# A minibinder against RelE, position by position

The starting design was a 73-residue minibinder that rested a strand and a helix against the mRNA interferase RelE, from the Terrabacteria group. None of these binders was made or tested, so every structure and binding effect is a prediction.

Target sequence: MNYKLSFIKEAIQDYKALDGSQRKIVDKALKRILINPLPNTEGGYGKPLSNLSDSKLAGLMKIKLKSSGLRIVYKLEKSDDEVLVIIIGARAESKVYKDAEKRVAKLED

Starting design: EILRIFLFPPIDSLSGDEDYLTYPFKIYIEDDDGRIRFVANARVDVKKSSEDAALLFAILDRAFDAFDEYLAQ

Computed backbone of the complex, before any changes:
């Protein structure tokens, strides 16, 4: 089980902006991700953003929260048993990919 | 720029009665330099017959309570 949960600064702001009903939905989803953070092709819940190993989006997954229209994008760091939350919020599919690239780029030193 | 939520390793000192265990633990929030920004003490009381998943969800509930407390500061 025991993955660590981390948030980038932008994801902290995303989380703070949620209203009470949205936060309950997101909290439940994050708990499920922490229990099983694997991609949906390996029995987990996340959809990989890219199948390409050398993509900027490699290792990133998203989950769409159907009842709310919210999405969570996270990076799974298997070597550290860590789930790093990148995005929380409602976004069009194409904007999710662009925002994920931008936020991940800021993490690169 | 990154906040990490993690649990202090389980303490071997459990208490309770015939049907229940009390599991005390600490919740840490640390920054990306490894500095501890917040510590919360927590506990869960679980039936000895409970599945491991129920214990894990209870622990995670306490962890998110601590996270909410930290963010409200």
């Amino acid at each position: 089980m025991n993955y660590k949960l981390s948030f980038i600064k932008e994801a902290i702001q995303d989380y703070k902006a949620l209203d009470g009903s949205q936060r309950k939905i997101v909290d439940k989803a994050l708990k499920r991700i922490l229990i099983n953070p694997l991609p949906n092709t390996e029995g987990g819940y996340g959809k990989p953003l890219s199948n390409l190993s050398d993509s900027k989006l490699a290792g990133l997954m998203k989950i769409k929260l159907k009842s709310s229209g919210l999405r969570i994008v996270y990076k799974l760091e298997k070597s550290d048993d860590e789930v790093l939350v990148i995005i929380i919020g409602a976004r069009a599919e194409s904007k999710v990919y662009k925002d994920a690239e931008k936020r991940v780029a800021k993490l690169e030193d | 720029e990154i906040l990490r939520i993690f649990l202090f390793p389980p303490i071997d000192s459990l208490s309770g009665d015939e049907d229940y265990l009390t599991y005390p633990f600490k919740i840490y929030i640390e920054d990306d330099d490894g500095r501890i920004r917040f510590v919360a003490n927590a506990r869960v009381d679980v039936k000895k017959s409970s599945e491991d998943a129920a214990l894990l969800f209870a622990i995670l509930d306490r962890a998110f309570d601590a996270f909410d407390e930290y963010l409200a500061q």

The binder's first strand paired with a RelE strand, with backbone hydrogen bonds from binder E1, L3 and I5 to target K9, F7 and L5, respectively. Binder R4 formed a salt bridge with target E82. Alongside, the binder's helix laid L56, F57, L60, F64, F67 and L71 across a surface that included target I12, Y15, K31 and I35.

Each mutant was compared with the parent sequence, meaning the best design up to that point.

## The paired strand and the helix face

Modelled with the target, the I5W mutant seemed no different as a binder. Tryptophan lay against target L5 but gave up isoleucine's backbone hydrogen bond to it. The pose shifted, bringing binder L60 and F64 onto target F7 and taking binder L56 and F57 off target I35, so gains may have offset losses.

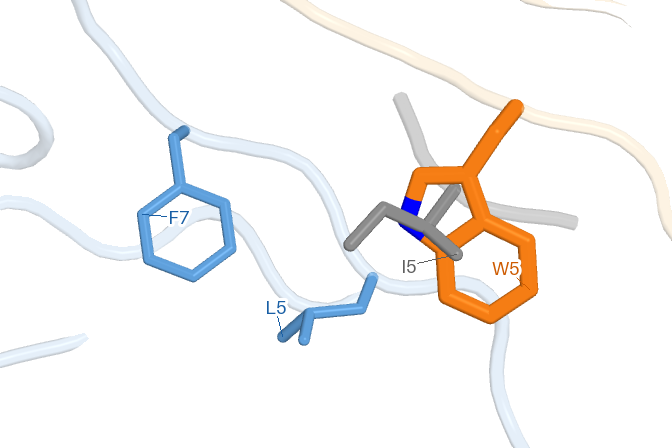
I5W with target L5 and F7, showing the old side chain in gray, the new one in orange and target residues in blue. In every panel, a dashed line is a polar contact in that particular model; some don't hold up in repeat predictions, and the text doesn't count them.

With F64Q, the binder was predicted to hold the target about as firmly. This helix phenylalanine had touched target L5, D27, L30 and K31, whereas glutamine met I12 and hydrogen-bonded to K16. Because the binder adopted a different pose, the tie said little about glutamine's fit at the original site.

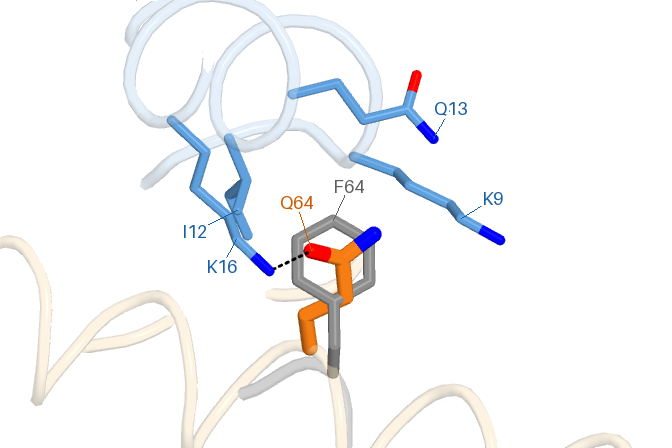
F64Q with target K9, I12, Q13 and K16, the old binder superimposed on the new pose.

The L56V mutant was computed to bind about as tightly as the parent sequence. The shorter helix side chain kept target I35 but no longer reached target M1, while binder I5 picked up target F7. The starting design remained the parent sequence.

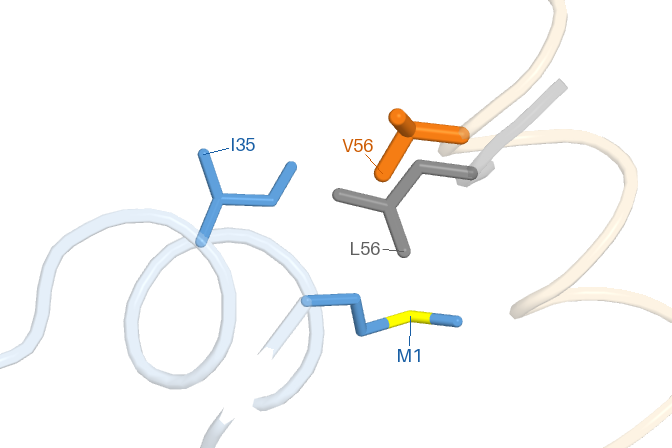
L56V with target M1 and I35.

With E1M, the modelled binder gripped the target far better, and the change was carried forward. At the binder's N-terminus, methionine kept the backbone hydrogen bond to target K9 without glutamate's packing against it.

The pose also shifted. Binder L56 moved from target M1 and I35 to L30 and K31, binder A53 reached target D27, and binder I2 left target L84. The gain may have come from this reseating, since the contacts of methionine itself did not explain it.

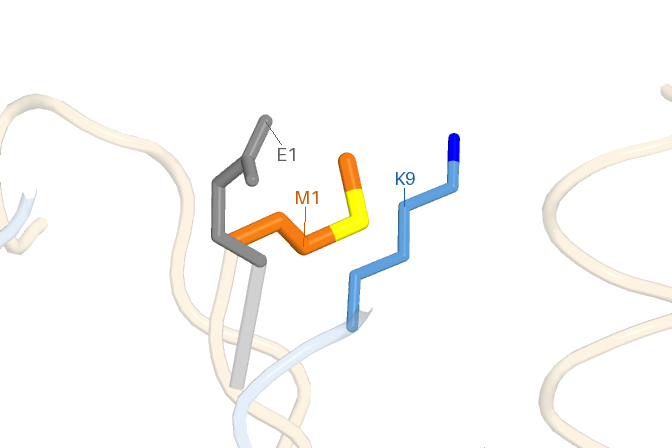
E1M with target K9.

The F64Y mutant was predicted to be a far worse binder than the new parent sequence. In the shifted helix, F64 had nestled among target F7, I12 and Y15; with tyrosine, the binder could not be placed reliably. That largely nonpolar site may have had no room for an added hydroxyl. Polar glutamine had been tolerated, but in an earlier background and another pose.

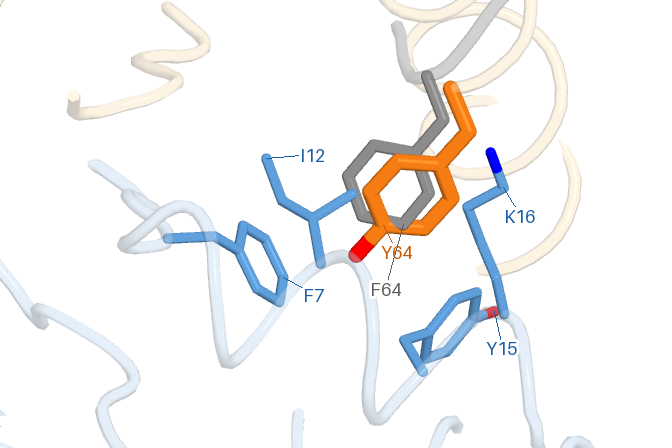
F64Y with target F7, I12, Y15 and K16.

## A loop and the N-terminal segment

S49T was expected to leave the binder about as able to bind RelE. Neither serine nor threonine made a lasting target contact from this loop, so the extra methyl group presumably had little to act on.

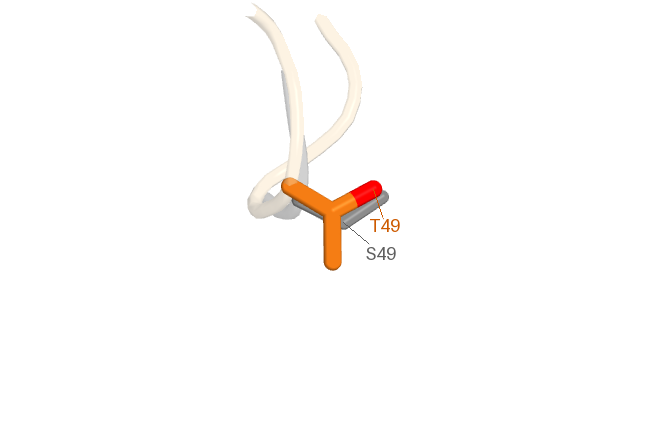
S49T, with no target residue near enough to draw.

In the modelled complex, L3S appeared to be a far weaker binder. Leucine had made a backbone hydrogen bond to target F7 and leaned on target I12, whereas serine only grazed F7, I8 and K9. Serine offers the same backbone groups, which suggested that the hydrophobic side chain helped hold the strands together.

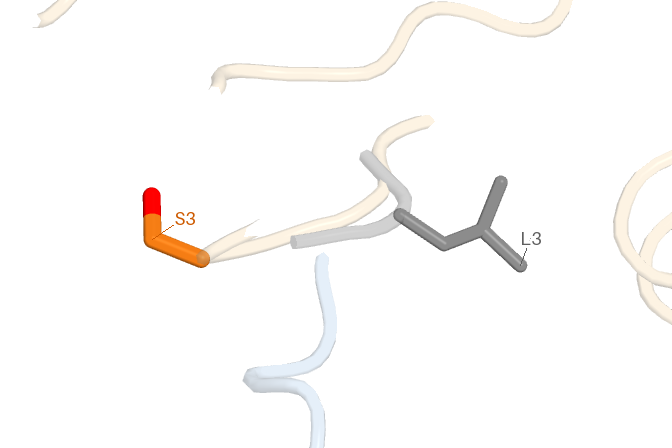
L3S, with the old binder superimposed on the new pose and no target residue near enough to draw.

With M1F, the binder was computed to hold the target less firmly. The backbone bond to target K9 survived, but neighboring binder I2 lost its contact with target L107. Hydrophobicity alone was apparently not enough here, and flexible methionine may have been easier to accommodate than a rigid ring.

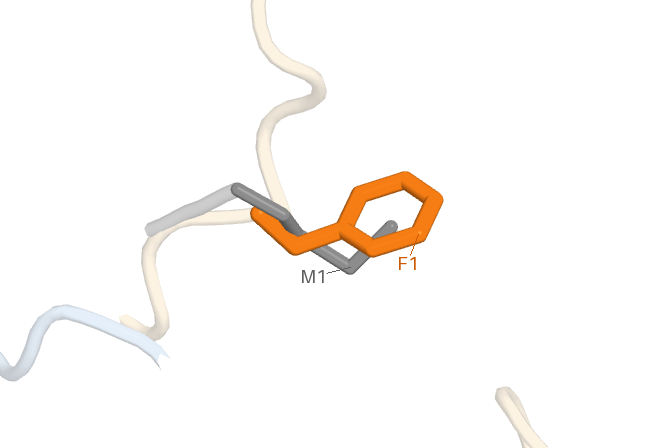
M1F, with no target residue within drawing range.

## The C-terminal end of the helix

The D68R mutant was predicted to bind less tightly than the parent sequence. Aspartate had formed a salt bridge with target K16. Arginine instead lay against target R23 in a different pose, exchanging an attractive pair for neighboring positive charges.

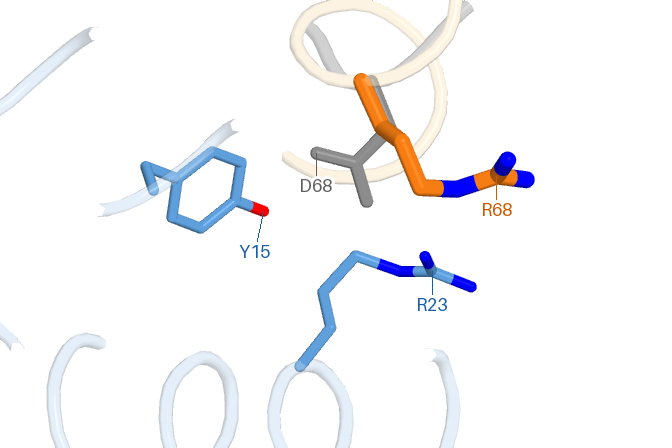
D68R with target Y15 and R23, the old binder superimposed on the new pose.

With D68N, the modelled grip was far worse. Asparagine still hydrogen-bonded to target K16, but the salt bridge was gone, as were the contacts of binder A53 with target D27 and binder F67 with target K9. Both changes at this position pointed to a need for negative charge. The contacts did not settle why neutralizing it cost more than reversing it.

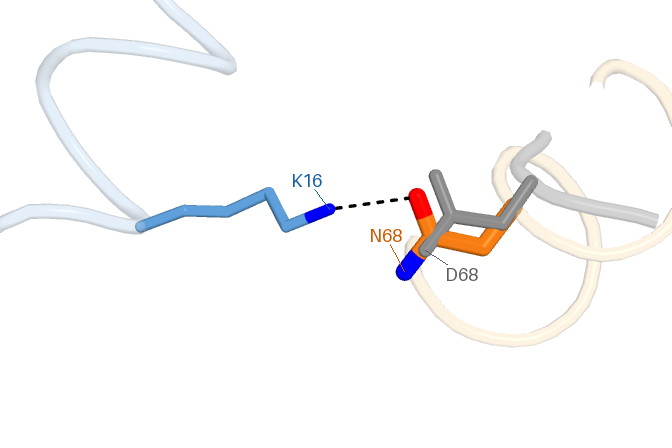
D68N with target K16.

## Around target K31, and the binder's strands

The L55F mutant was predicted to be a better binder, and it became the parent sequence. Leucine, early in the helix, had made no persistent target contact. Phenylalanine reached target K31, and binder I5 gained contact with target F7. Lysine carries a long hydrocarbon stem beneath its charge, which plausibly gave the ring a surface to rest on.

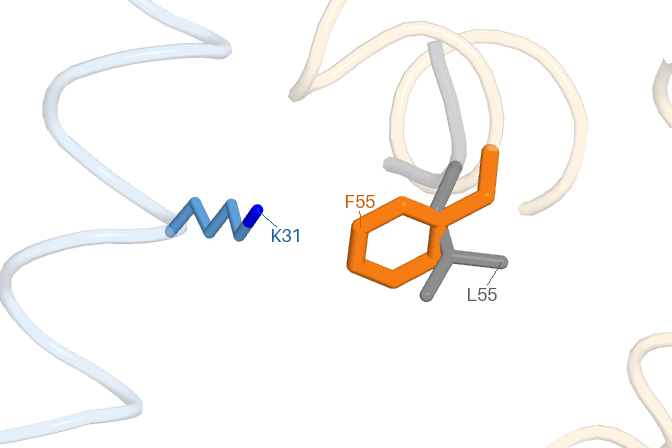
L55F with target K31.

I5M was expected to leave binding about the same. Methionine preserved the strand's backbone bond to target L5 and its contact with F7, and added packing against L5. As with tryptophan, a different large hydrophobic residue brought no clear benefit, and isoleucine stayed.

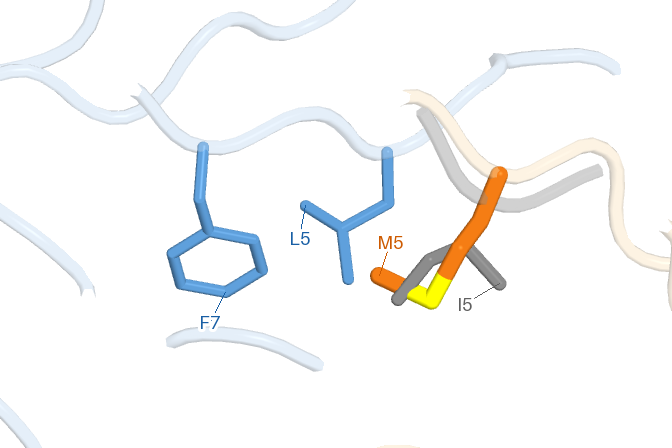
I5M with target L5 and F7.

Modelled with RelE, E51D seemed neither stronger nor weaker. The loop glutamate had only brushed target K24 and K28, and the shorter aspartate brushed K28 alone. Neither acid appeared to engage these lysines enough to matter.

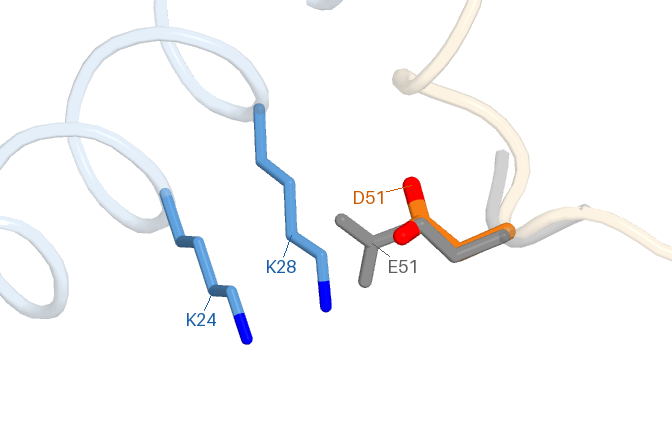
E51D with target K24 and K28.

With L56E, the binder was predicted to hold the target far less firmly. Leucine had fitted against target L30, K31 and L34, of which glutamate retained only K31. Binder D52 lost its backbone hydrogen bond to target K31, and binder R4 and I5 came away from target S6 and F7. Valine had been tolerated in the earlier pose, so the likely problem was a charge placed against the target's leucines.

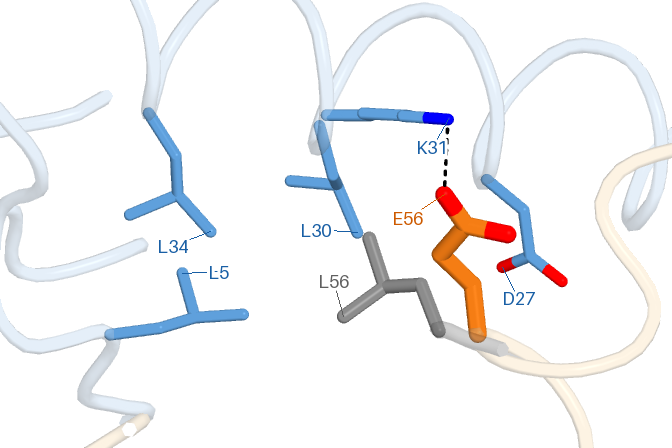
L56E with target L5, D27, L30, K31 and L34.

The Y28E mutant was computed to bind more tightly than the parent sequence, and the change was kept. Neither residue made steady contact with RelE from this site on the binder's second strand. Elsewhere, binder R4 moved from target S6 to K4, and binder L56 lost target L34. These contacts did not explain the gain, although extra negative charge might have suited the lysine-rich target surface at a distance.

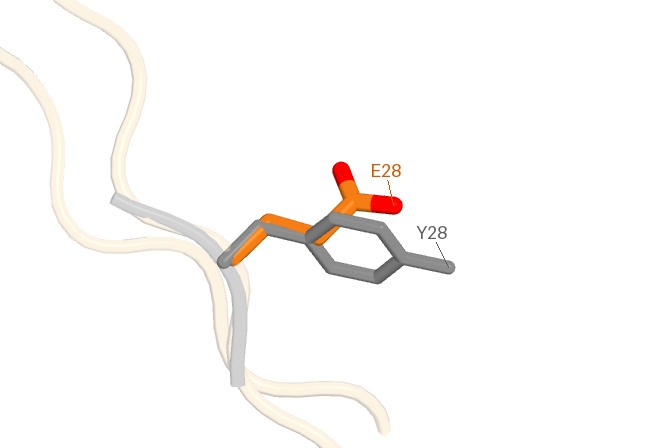
Y28E, with no target residue close enough to show.

## The loop before the helix

With A53L, the modelled binder gripped about as well, and alanine was retained. Leucine kept alanine's contacts with target D27 and K28 and added K31. However, binder D52 lost its backbone bond and packing with K31, and binder L56 traded target L30 for D27. The added bulk seemed to redistribute contacts without improving them.

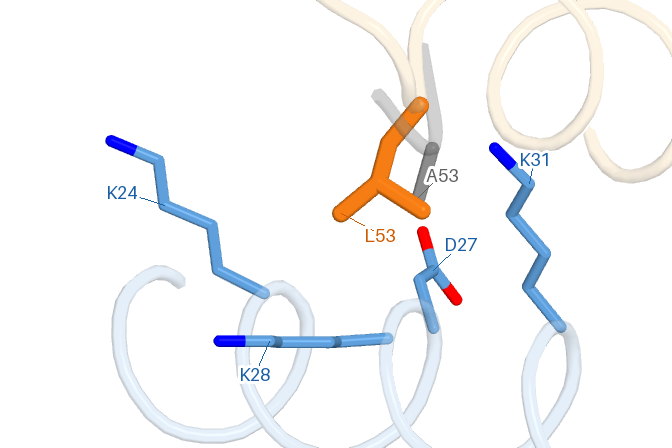
A53L with target K24, D27, K28 and K31.

The E51P mutant was predicted to be about as good a binder as the parent sequence, which was left unchanged. Glutamate had just skimmed target K24, and proline made no lasting contact. Together with E51D, this suggested that the position's charge contributed little.

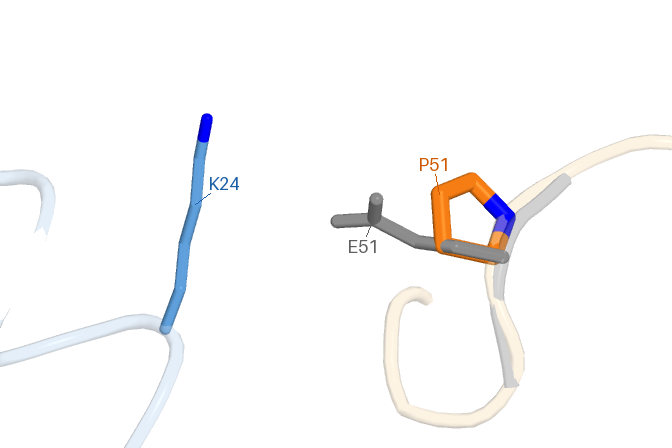
E51P with target K24.

## What RelE wants from a binder

The best design was E1M/Y28E/L55F, predicted to bind far better than the start and with a confidently modelled interface.

Final sequence: MILRIFLFPPIDSLSGDEDYLTYPFKIEIEDDDGRIRFVANARVDVKKSSEDAAFLFAILDRAFDAFDEYLAQ

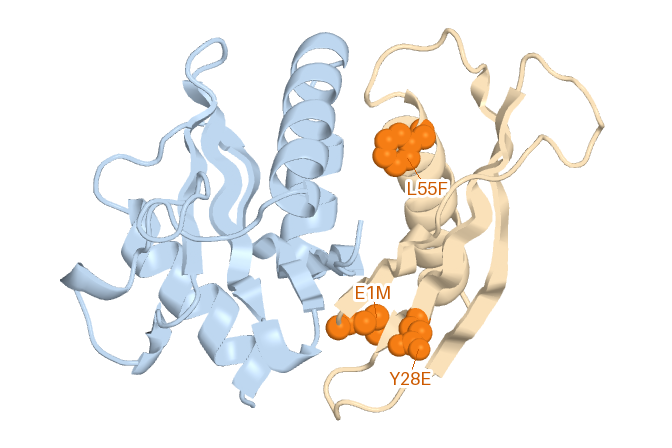
The whole final complex, with the target in pale blue, the binder in pale orange and side chains that differ from the start as orange spheres.

The predictions favored a binder strand paired with target L5, F7 and K9. Methionine did better than glutamate or phenylalanine at binder position 1, and leucine at position 3 supplied hydrophobic contact with target I12. Position 5 accepted each large hydrophobic residue tried. Binder R4 kept its salt bridge to target E82, though it was never varied.

Along the binder's helix, the predictions favored an aromatic F55 against target K31, a nonpolar L56 beside target L30 and K31, F64 among target F7, I12 and Y15, and an acidic D68 opposite target K16. Away from the interface, they preferred glutamate to tyrosine at binder position 28, and the loop changes at 49, 51 and 53 made little difference.

In this pose, the predictions argued against a small polar residue at binder position 3, a negative charge at 56, a hydroxyl on the ring at 64, and removing or reversing the charge at 68.